How do you bind a surface where acidic side chains sit right beside exposed hydrophobic ones, and where helices give way to loops? That is the problem posed by this site on RelB, an RHH-type transcriptional regulator and antitoxin from Ectothiorhodospiraceae.

Target sequence: MTKQTAVRIPDETYQRLQTLAARTGRTVTYYIREAIEEHLEDLEDIYLAEQTLERLRRGEERTYTLDEVERDLGLAD

Starting minibinder, 81 residues: MKRLMRIARRLLRKAVKLGKLTVREARNVEADAAYLVKEFDDELRAEGASEEEYAVAEEELLTVIKRAIRRAMERHRRRNQ

This is the structural model for those sequences.
């Protein structure tokens, strides 16, 4: 299920989207959605990092050693 | 804090080698880690932090980096379903 919303963007920005769409054979809509989703992931990552720091400062999160980190992530050899 | 970035890069390289992240995803996590490390290093310098305070901050930042890498690997797995 998708939602529709409208935004105004500078003409120059829209032209850049049109150029990408034309060169790659995708739609302008495709690039708008990709840009929004990728940037939201970046913003969410920073927000979640800050929340983790707050929990650490409140004593609600434990710290990890490097060995524990490697093991927990499945990167230990 | 230089050691922490070396650790982060090593973890990300292992994740890429094992196919748990793409190179682009690893670069994104590294950029986030670098931003946070710089912010904390700047804060600690401004406060005149002791070596012990730096050590605590590094442990906390390693925990944050762990969670960032895990989250990125989970996004990677979902995208490849």
């Amino acid at each position: 299920m998708t939602k529709q919303t409208a935004v105004r963007i500078p003409d120059e920005t829209y032209q850049r989207l049109q150029t990408l769409a034309a060169r790659t054979g995708r739609t302008v809509t495709y690039y708008i959605r990709e840009a929004i989703e990728e940037h939201l992931e970046d913003l969410e990552d920073i927000y979640l990092a800050e929340q983790t720091l707050e929990r650490l400062r409140r004593g609600e999160e434990r710290t990890y050693t490097l060995d524990e980190v490697e093991r927990d992530l499945g990167l230990a050899d | 804090m230089k050691r922490l970035m070396r650790i982060a890069r090593r973890l990300l390289r292992k994740a890429v080698k094992l196919g748990k992240l793409t190179v682009r995803e690893a670069r994104n996590v590294e950029a986030d880690a670098a931003y946070l490390v710089k912010e904390f290093d700047d804060e600690l310098r401004a406060e005149g932090a002791s070596e012990e305070e730096y050590a605590v901050a590094e442990e906390e930042l390693l925990t944050v980096i762990k969670r960032a890498i895990r989250r990125a690997m989970e996004r990677h797995r979902r995208r490849n379903q």

Every verdict on binding here comes from a computed assessment of a predicted structure, and nothing has been measured.

In the starting model, binder helix 1 covers target L66 and L75, and helix 2 lies against the target helix carrying I46 and A49. Helix 3 spans the site, reaching target residues from E41 to L73. Each design below is made from the running best and compared with it.

## Design 1: E60→M

The binder with E60→M is predicted to underperform the running best, for now the starting design, by a wide margin. E60 sits on helix 3 against target L56, so methionine looks like a reasonable partner. Yet the variant cannot be placed reliably on the target, which leaves no new contacts to explain the loss. The position may need a polar tip. E60 stays.

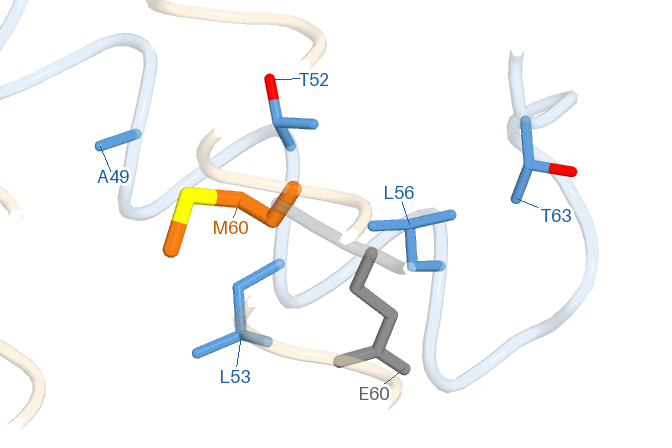
E60→M, with the old side chain in gray, the new one in orange, and target A49, T52, L53, L56 and T63 in blue. Here and below, any dashes link polar atoms that lie close in one sampled model; a bond that most other predictions lack is treated as absent in the text.

## Design 2: E59→L

Relative to the running best, E59→L gives a better predicted binder. This helix 3 position rests against target T63 both before and after. Leucine probably suits the threonine's methyl group better, and it can be shielded from water without the cost of burying a charge. L59 is carried forward.

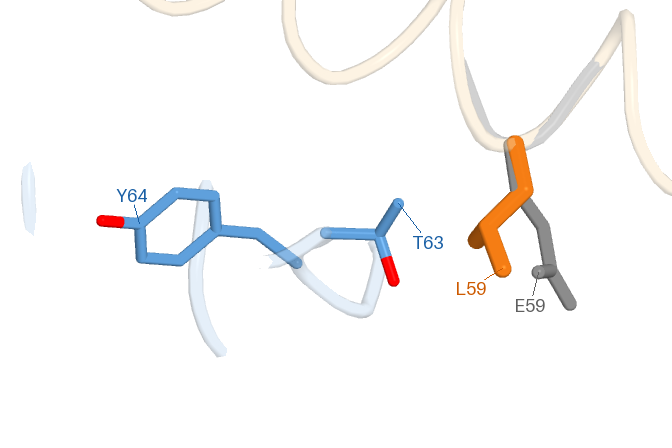
E59→L beside target T63 and Y64.

## Design 3: R71→P

If R71→P is introduced, binding is expected to weaken sharply. From helix 3, R71 forms a salt bridge with target D45, hydrogen bonds to its backbone and leans on target L48. With proline, no dependable bound arrangement emerges. Proline cannot make those polar contacts and lacks the amide hydrogen a helix needs, so both interface and fold may suffer. R71 is retained.

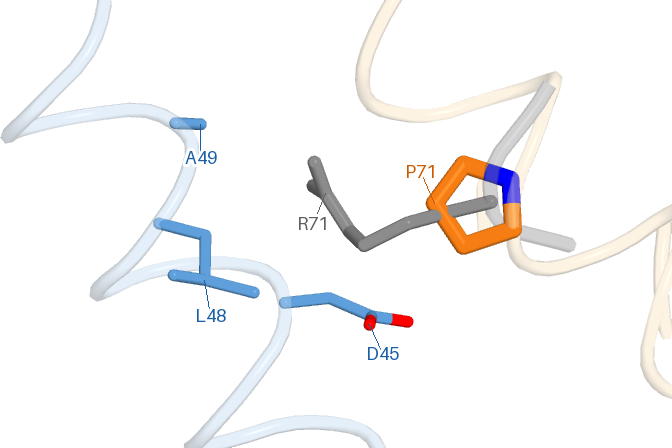
R71→P near target D45, L48 and A49.

## Design 4: E60→I

The binder with E60→I falls far short of the running best in the prediction. Glutamate's contact with target L56 again gives way to a complex too uncertain to read. Both a flexible and a branched hydrophobe have now fared badly, which suggests that polarity matters here despite the neighboring leucine. The replacement is dropped.

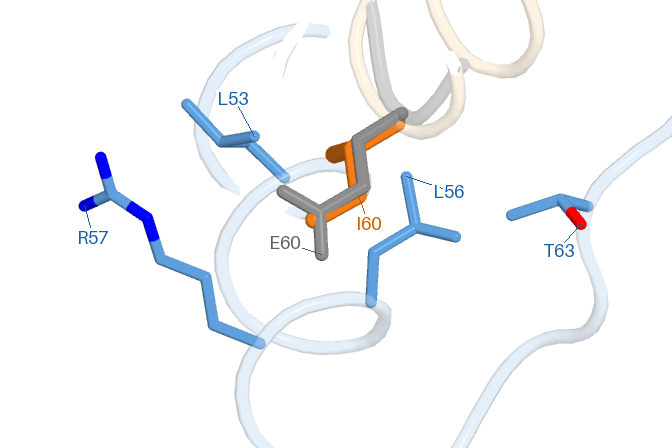
E60→I, laid onto the earlier design's pose, with target L53, L56, R57 and T63.

## Design 5: T63→M

Compared with the running best, T63→M makes a much poorer predicted binder. The binder's T63, on helix 3, touches target L56 and Y64 and hydrogen bonds to the Y64 backbone. Methionine keeps both neighbors but loses the hydrogen bond.

Elsewhere, binder D32 and Y35 lose touch with target I46, while binder E60 gains a salt bridge to target R57. A plausible reading is that the longer, nonpolar side chain leaves a backbone group unpaired and shifts the binder. Threonine stays.

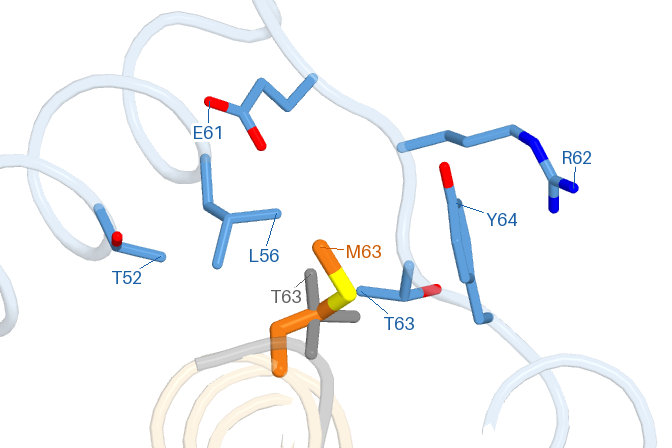
T63→M among target T52, L56, E61, R62, T63 and Y64.

## Design 6: K66→L

With K66→L introduced, modelled binding weakens. K66 on helix 3 does two jobs: its carbon chain lies against target Y64 and V69, and its amine pairs with target D72. Leucine keeps the packing and adds target L73, but gives up the salt bridge. Binder L11 also loses contact with target L66, and binder L18 and M73 with target L75. The added packing apparently cannot cover those losses, and K66 is kept.

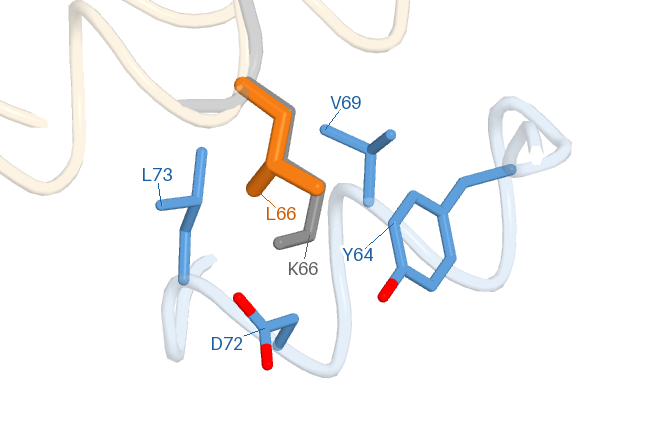
K66→L with target Y64, V69, D72 and L73.

## Design 7: A15→Y

The binder with A15→Y is predicted to trail the running best badly. A15 on helix 1 sits against target L75, and the tyrosine variant has no trustworthy placement. A large, rigid ring may simply not fit there, though there are no new contacts to confirm it. A15 remains.

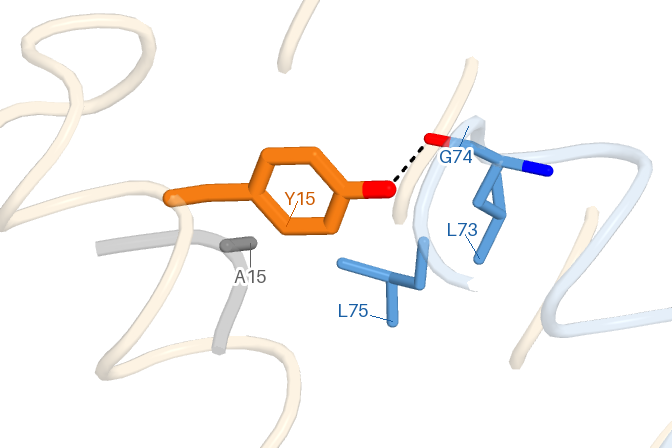
A15→Y next to target L73, G74 and L75.

## Design 8: V64→L and R70→L

Relative to the running best, V64→L with R70→L yields a roughly equivalent predicted binder. Both are on helix 3. At position 64, leucine keeps target T52 and L53 but loses A49. At position 70, it keeps target L73 but loses the salt bridge to D72.

Meanwhile binder L36 picks up target A49, binder E60 pairs with target R57, and binder K20 loses its hydrogen bonds to the target backbone. The replacements could each be neutral, or they could cancel. Neither is carried forward.

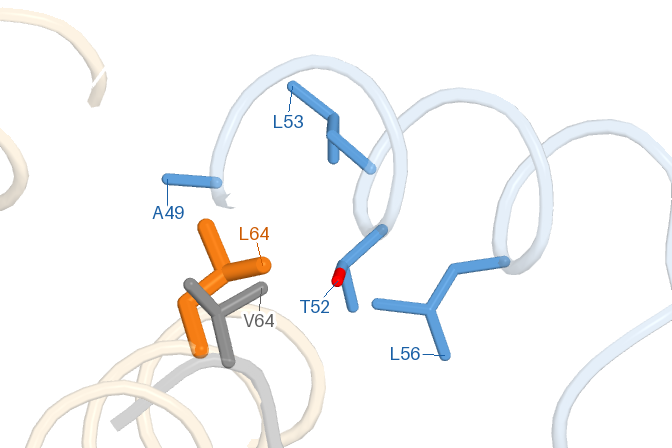
V64→L facing target A49, T52, L53 and L56.

## Design 9: A15→L

If A15→L is introduced, predicted binding stays about the same. Leucine touches target L75 as alanine does, but binder L18 loses that contact and binder K14 loses its salt bridge to target E70. Set beside the tyrosine result, this suggests room for a moderate aliphatic group, at the price of some rearrangement. The running best keeps alanine.

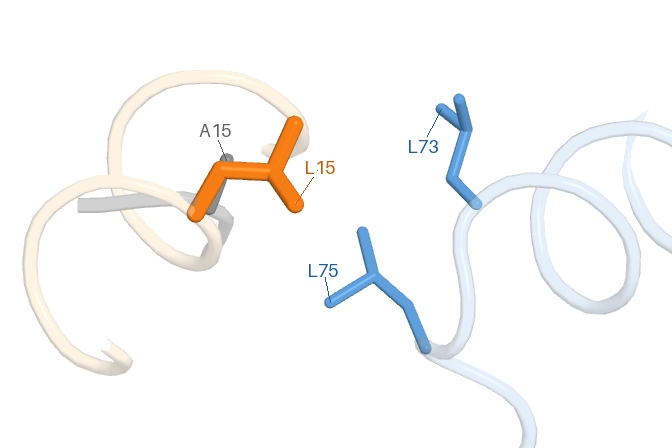
A15→L beside target L73 and L75.

## Design 10: A68→L

The binder with A68→L is predicted to outbind the running best. Alanine at this helix 3 position has no consistent contact with the target, whereas leucine reaches target D45 and A49. Binder L36 also gains target I46. Filling unused space probably outweighs the costs, which include binder D32 coming close to the like charge of target D42. L68 is carried forward.

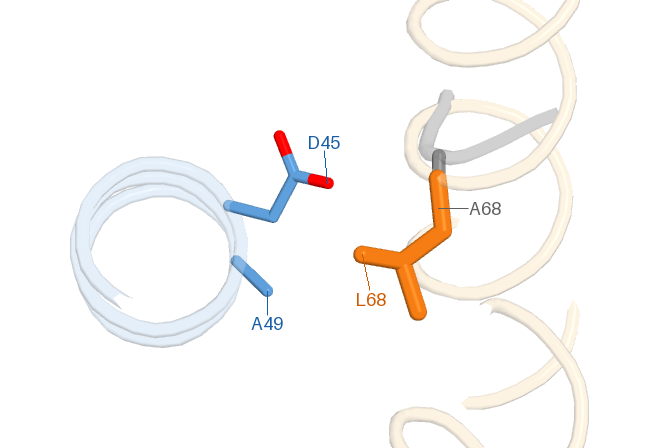
A68→L with target D45 and A49.

## Design 11: D32→K and F40→V

Against the running best, D32→K with F40→V makes a better binder in the model. Both lie on helix 2. D32 holds a negative charge near target D42 and D45, and lysine forms salt bridges with both while keeping contact with target I46. Binder N28 also gains a hydrogen bond to target D42, and binder R70 a salt bridge to target D72.

F40 rests on target L53 and R57, which the smaller valine only grazes. Turning repulsion into attraction is a plausible source of the gain, but neither replacement is tested alone, so the credit belongs to the pair. Both are carried forward.

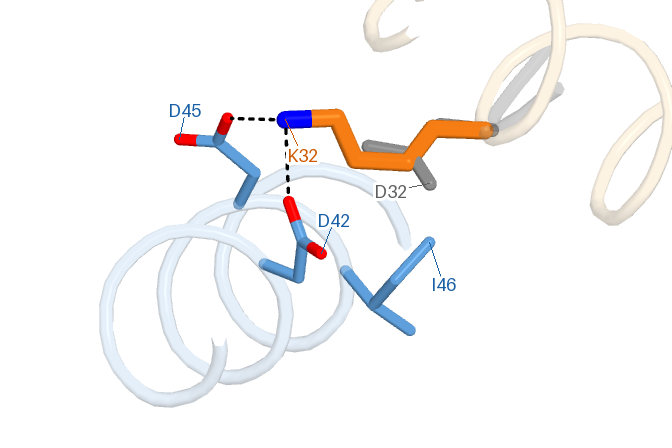
D32→K opposite target D42, D45 and I46.

## Design 12: N28→R

Introduce N28→R, and computed binding improves. Asparagine on helix 2 offers a hydrogen bond to target D42. Arginine forms salt bridges with target E38, E41 and D42, lies along E38 and hydrogen bonds to its backbone. Its reach and broad, positive guanidinium group seem well suited to a cluster of carboxylates. R28 joins the running best.

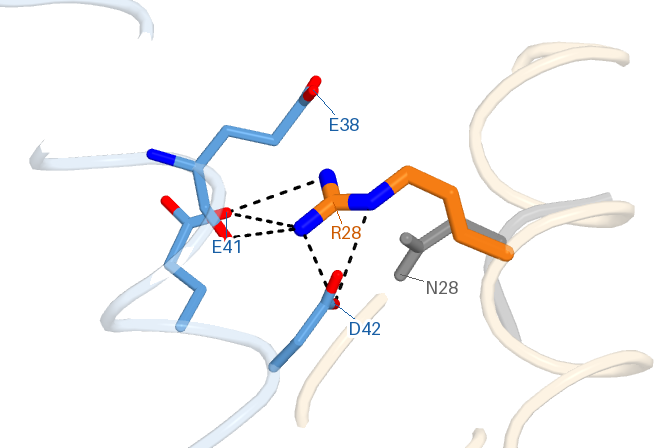
N28→R with target E38, E41 and D42.

## Design 13: R10→A

The binder with R10→A is predicted to match the running best. R10 on helix 1 pairs with target E70 in the starting model, but by now it only brushes target L66 and E70. Alanine makes no lasting contact, and there is apparently little to lose. R10 stays.

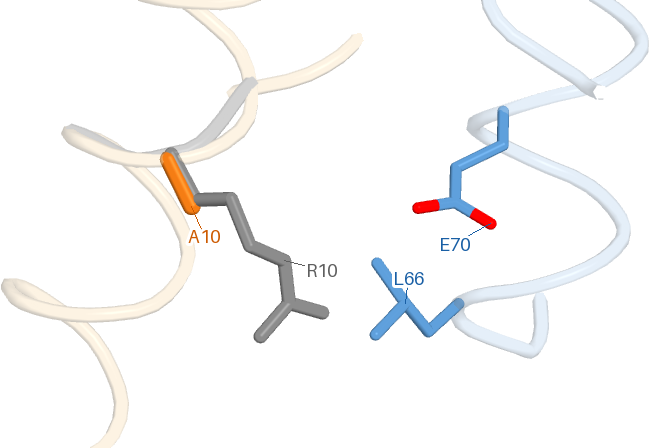
R10→A near target L66 and E70.

## Design 14: E60→Q and R67→F

Relative to the running best, E60→Q with R67→F gives about equal predicted binding. On helix 3, glutamine keeps target L56, hydrogen bonds to its backbone and touches target R57. Phenylalanine gives up arginine's contact with target T52 and salt bridge to E61, escapes the like charge of target R55, and settles on target L48 and A49. Binder R71 loses target L48 in the process.

The two effects cannot be separated, but the result fits the idea that position 60 needs polarity more than charge. Neither replacement is kept.

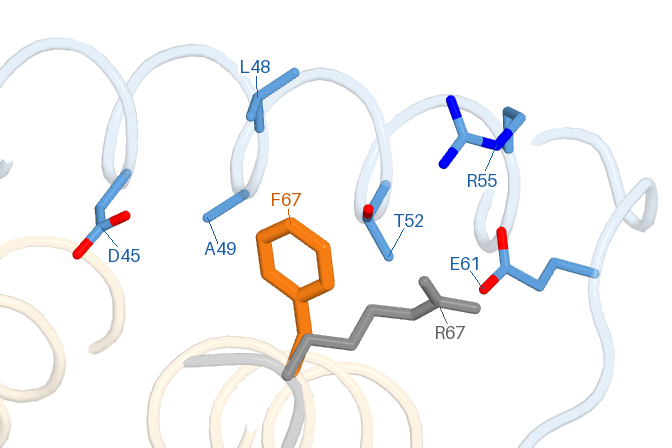
R67→F among target D45, L48, A49, T52, R55 and E61.

## Design 15: K20→L

If K20→L is introduced, binding is expected to change little. K20, in a binder loop, hydrogen bonds to the backbone of target L73 and G74, while leucine only skims target L73 through L75. Those bonds come and go in other designs and probably add little, perhaps because water competes for them. K20 remains.

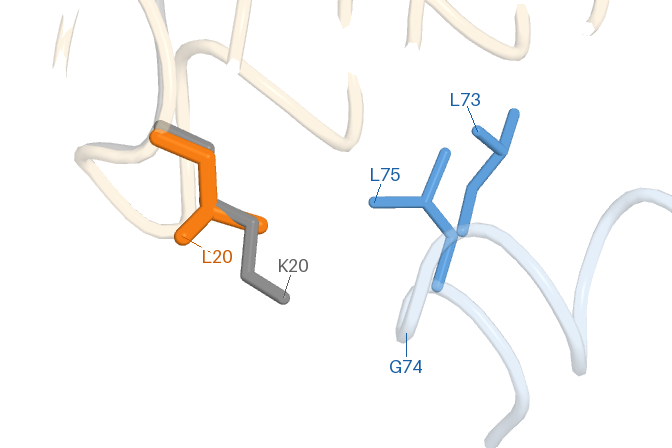
K20→L alongside target L73, G74 and L75.

## Design 16: T63→N

The binder with T63→N comes out level with the running best in the prediction. Asparagine keeps the contacts with target L56 and Y64, adds target T63, and preserves the hydrogen bond to the Y64 backbone. The contrast with methionine suggests that this spot wants a compact side chain able to make that bond. Threonine is retained.

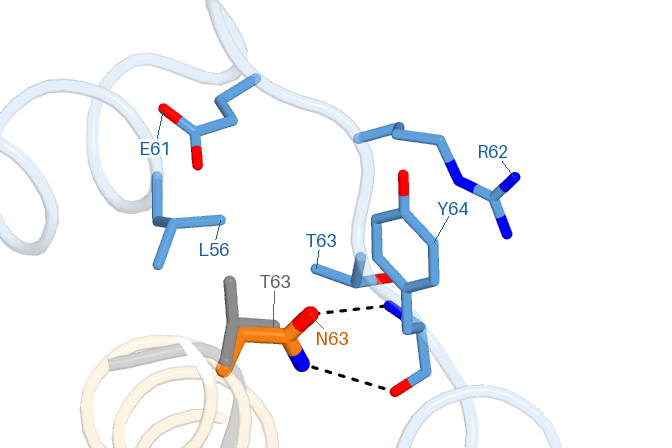
T63→N with target L56, E61, R62, T63 and Y64.

## Design 17: M73→F

Compared with the running best, M73→F makes an essentially equivalent predicted binder. Either side chain on helix 3 rests against target L73, so the ring finds no new partner. Binder K20 trades its hydrogen bonds for contact with target L75. The position seems to accept either hydrophobic shape, and M73 stays.

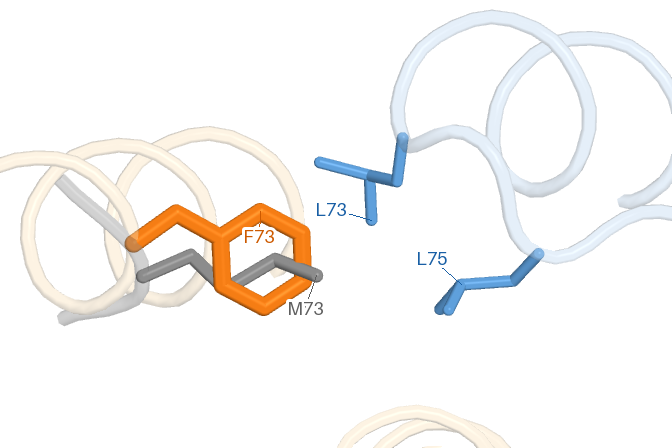
M73→F beside target L73 and L75.

## Design 18: R24→H

With R24→H introduced, modelled binding holds about steady. On helix 2, the salt bridge to target E38 becomes a hydrogen bond and close packing with the same residue, which may be a fair exchange. Binder K20 again lets go of the target backbone. R24 is kept.

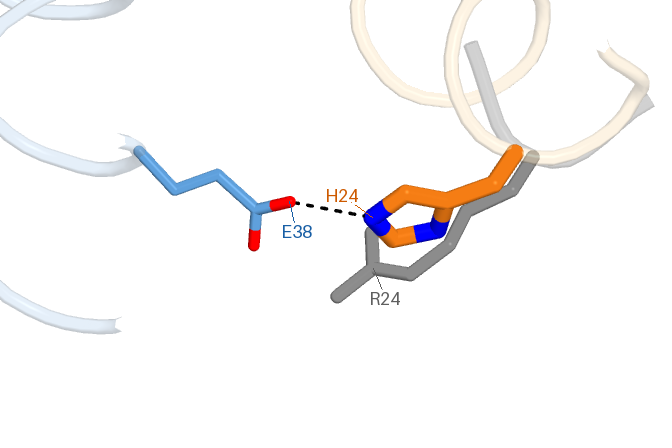
R24→H next to target E38.

## The overall best design

The best of the series is design 12, which carries N28→R, D32→K, F40→V, E59→L and A68→L. It is predicted to bind far better than the start, and its interface is modelled with confidence.

Final sequence: MKRLMRIARRLLRKAVKLGKLTVREARRVEAKAAYLVKEVDDELRAEGASEEEYAVAELELLTVIKRLIRRAMERHRRRNQ

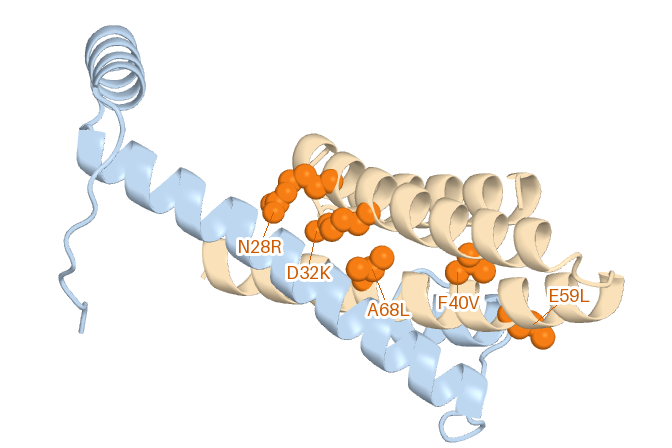
The whole final complex, with the target in pale blue, the binder in pale orange and the side chains that differ from the start as orange spheres.

## What this target wants

The predictions favor long, positive side chains opposite the target's acidic stretch of E38, E41, D42 and D45. Binder R28 and K32 supply them from helix 2, although K32 is tested only together with V40. Binder R71, R75 and R79 do the same from helix 3. Farther along, binder K66 combines packing with a salt bridge to target D72 and is preferred over leucine.

They also favor leucine at binder position 59, against target T63, and at position 68, where alanine falls short of the target. Binder I7, L11, L18, L62, I69 and M73 cover the target's L66, V69, L73 and L75, while binder Y35, L36 and V64 cover the helical face from target I46 to L53. Most of these are never varied, so their role is inferred from contacts alone. Binder positions 10, 20, 24 and 73 tolerate the replacements tried.

A nearby target leucine does not always call for a hydrophobic partner. The models prefer a polar residue at binder position 60, and a compact one at 63 that can hydrogen bond to the backbone of target Y64. They argue against hydrophobic replacements at those two positions, a bulky ring at 15, and proline at 71 within helix 3.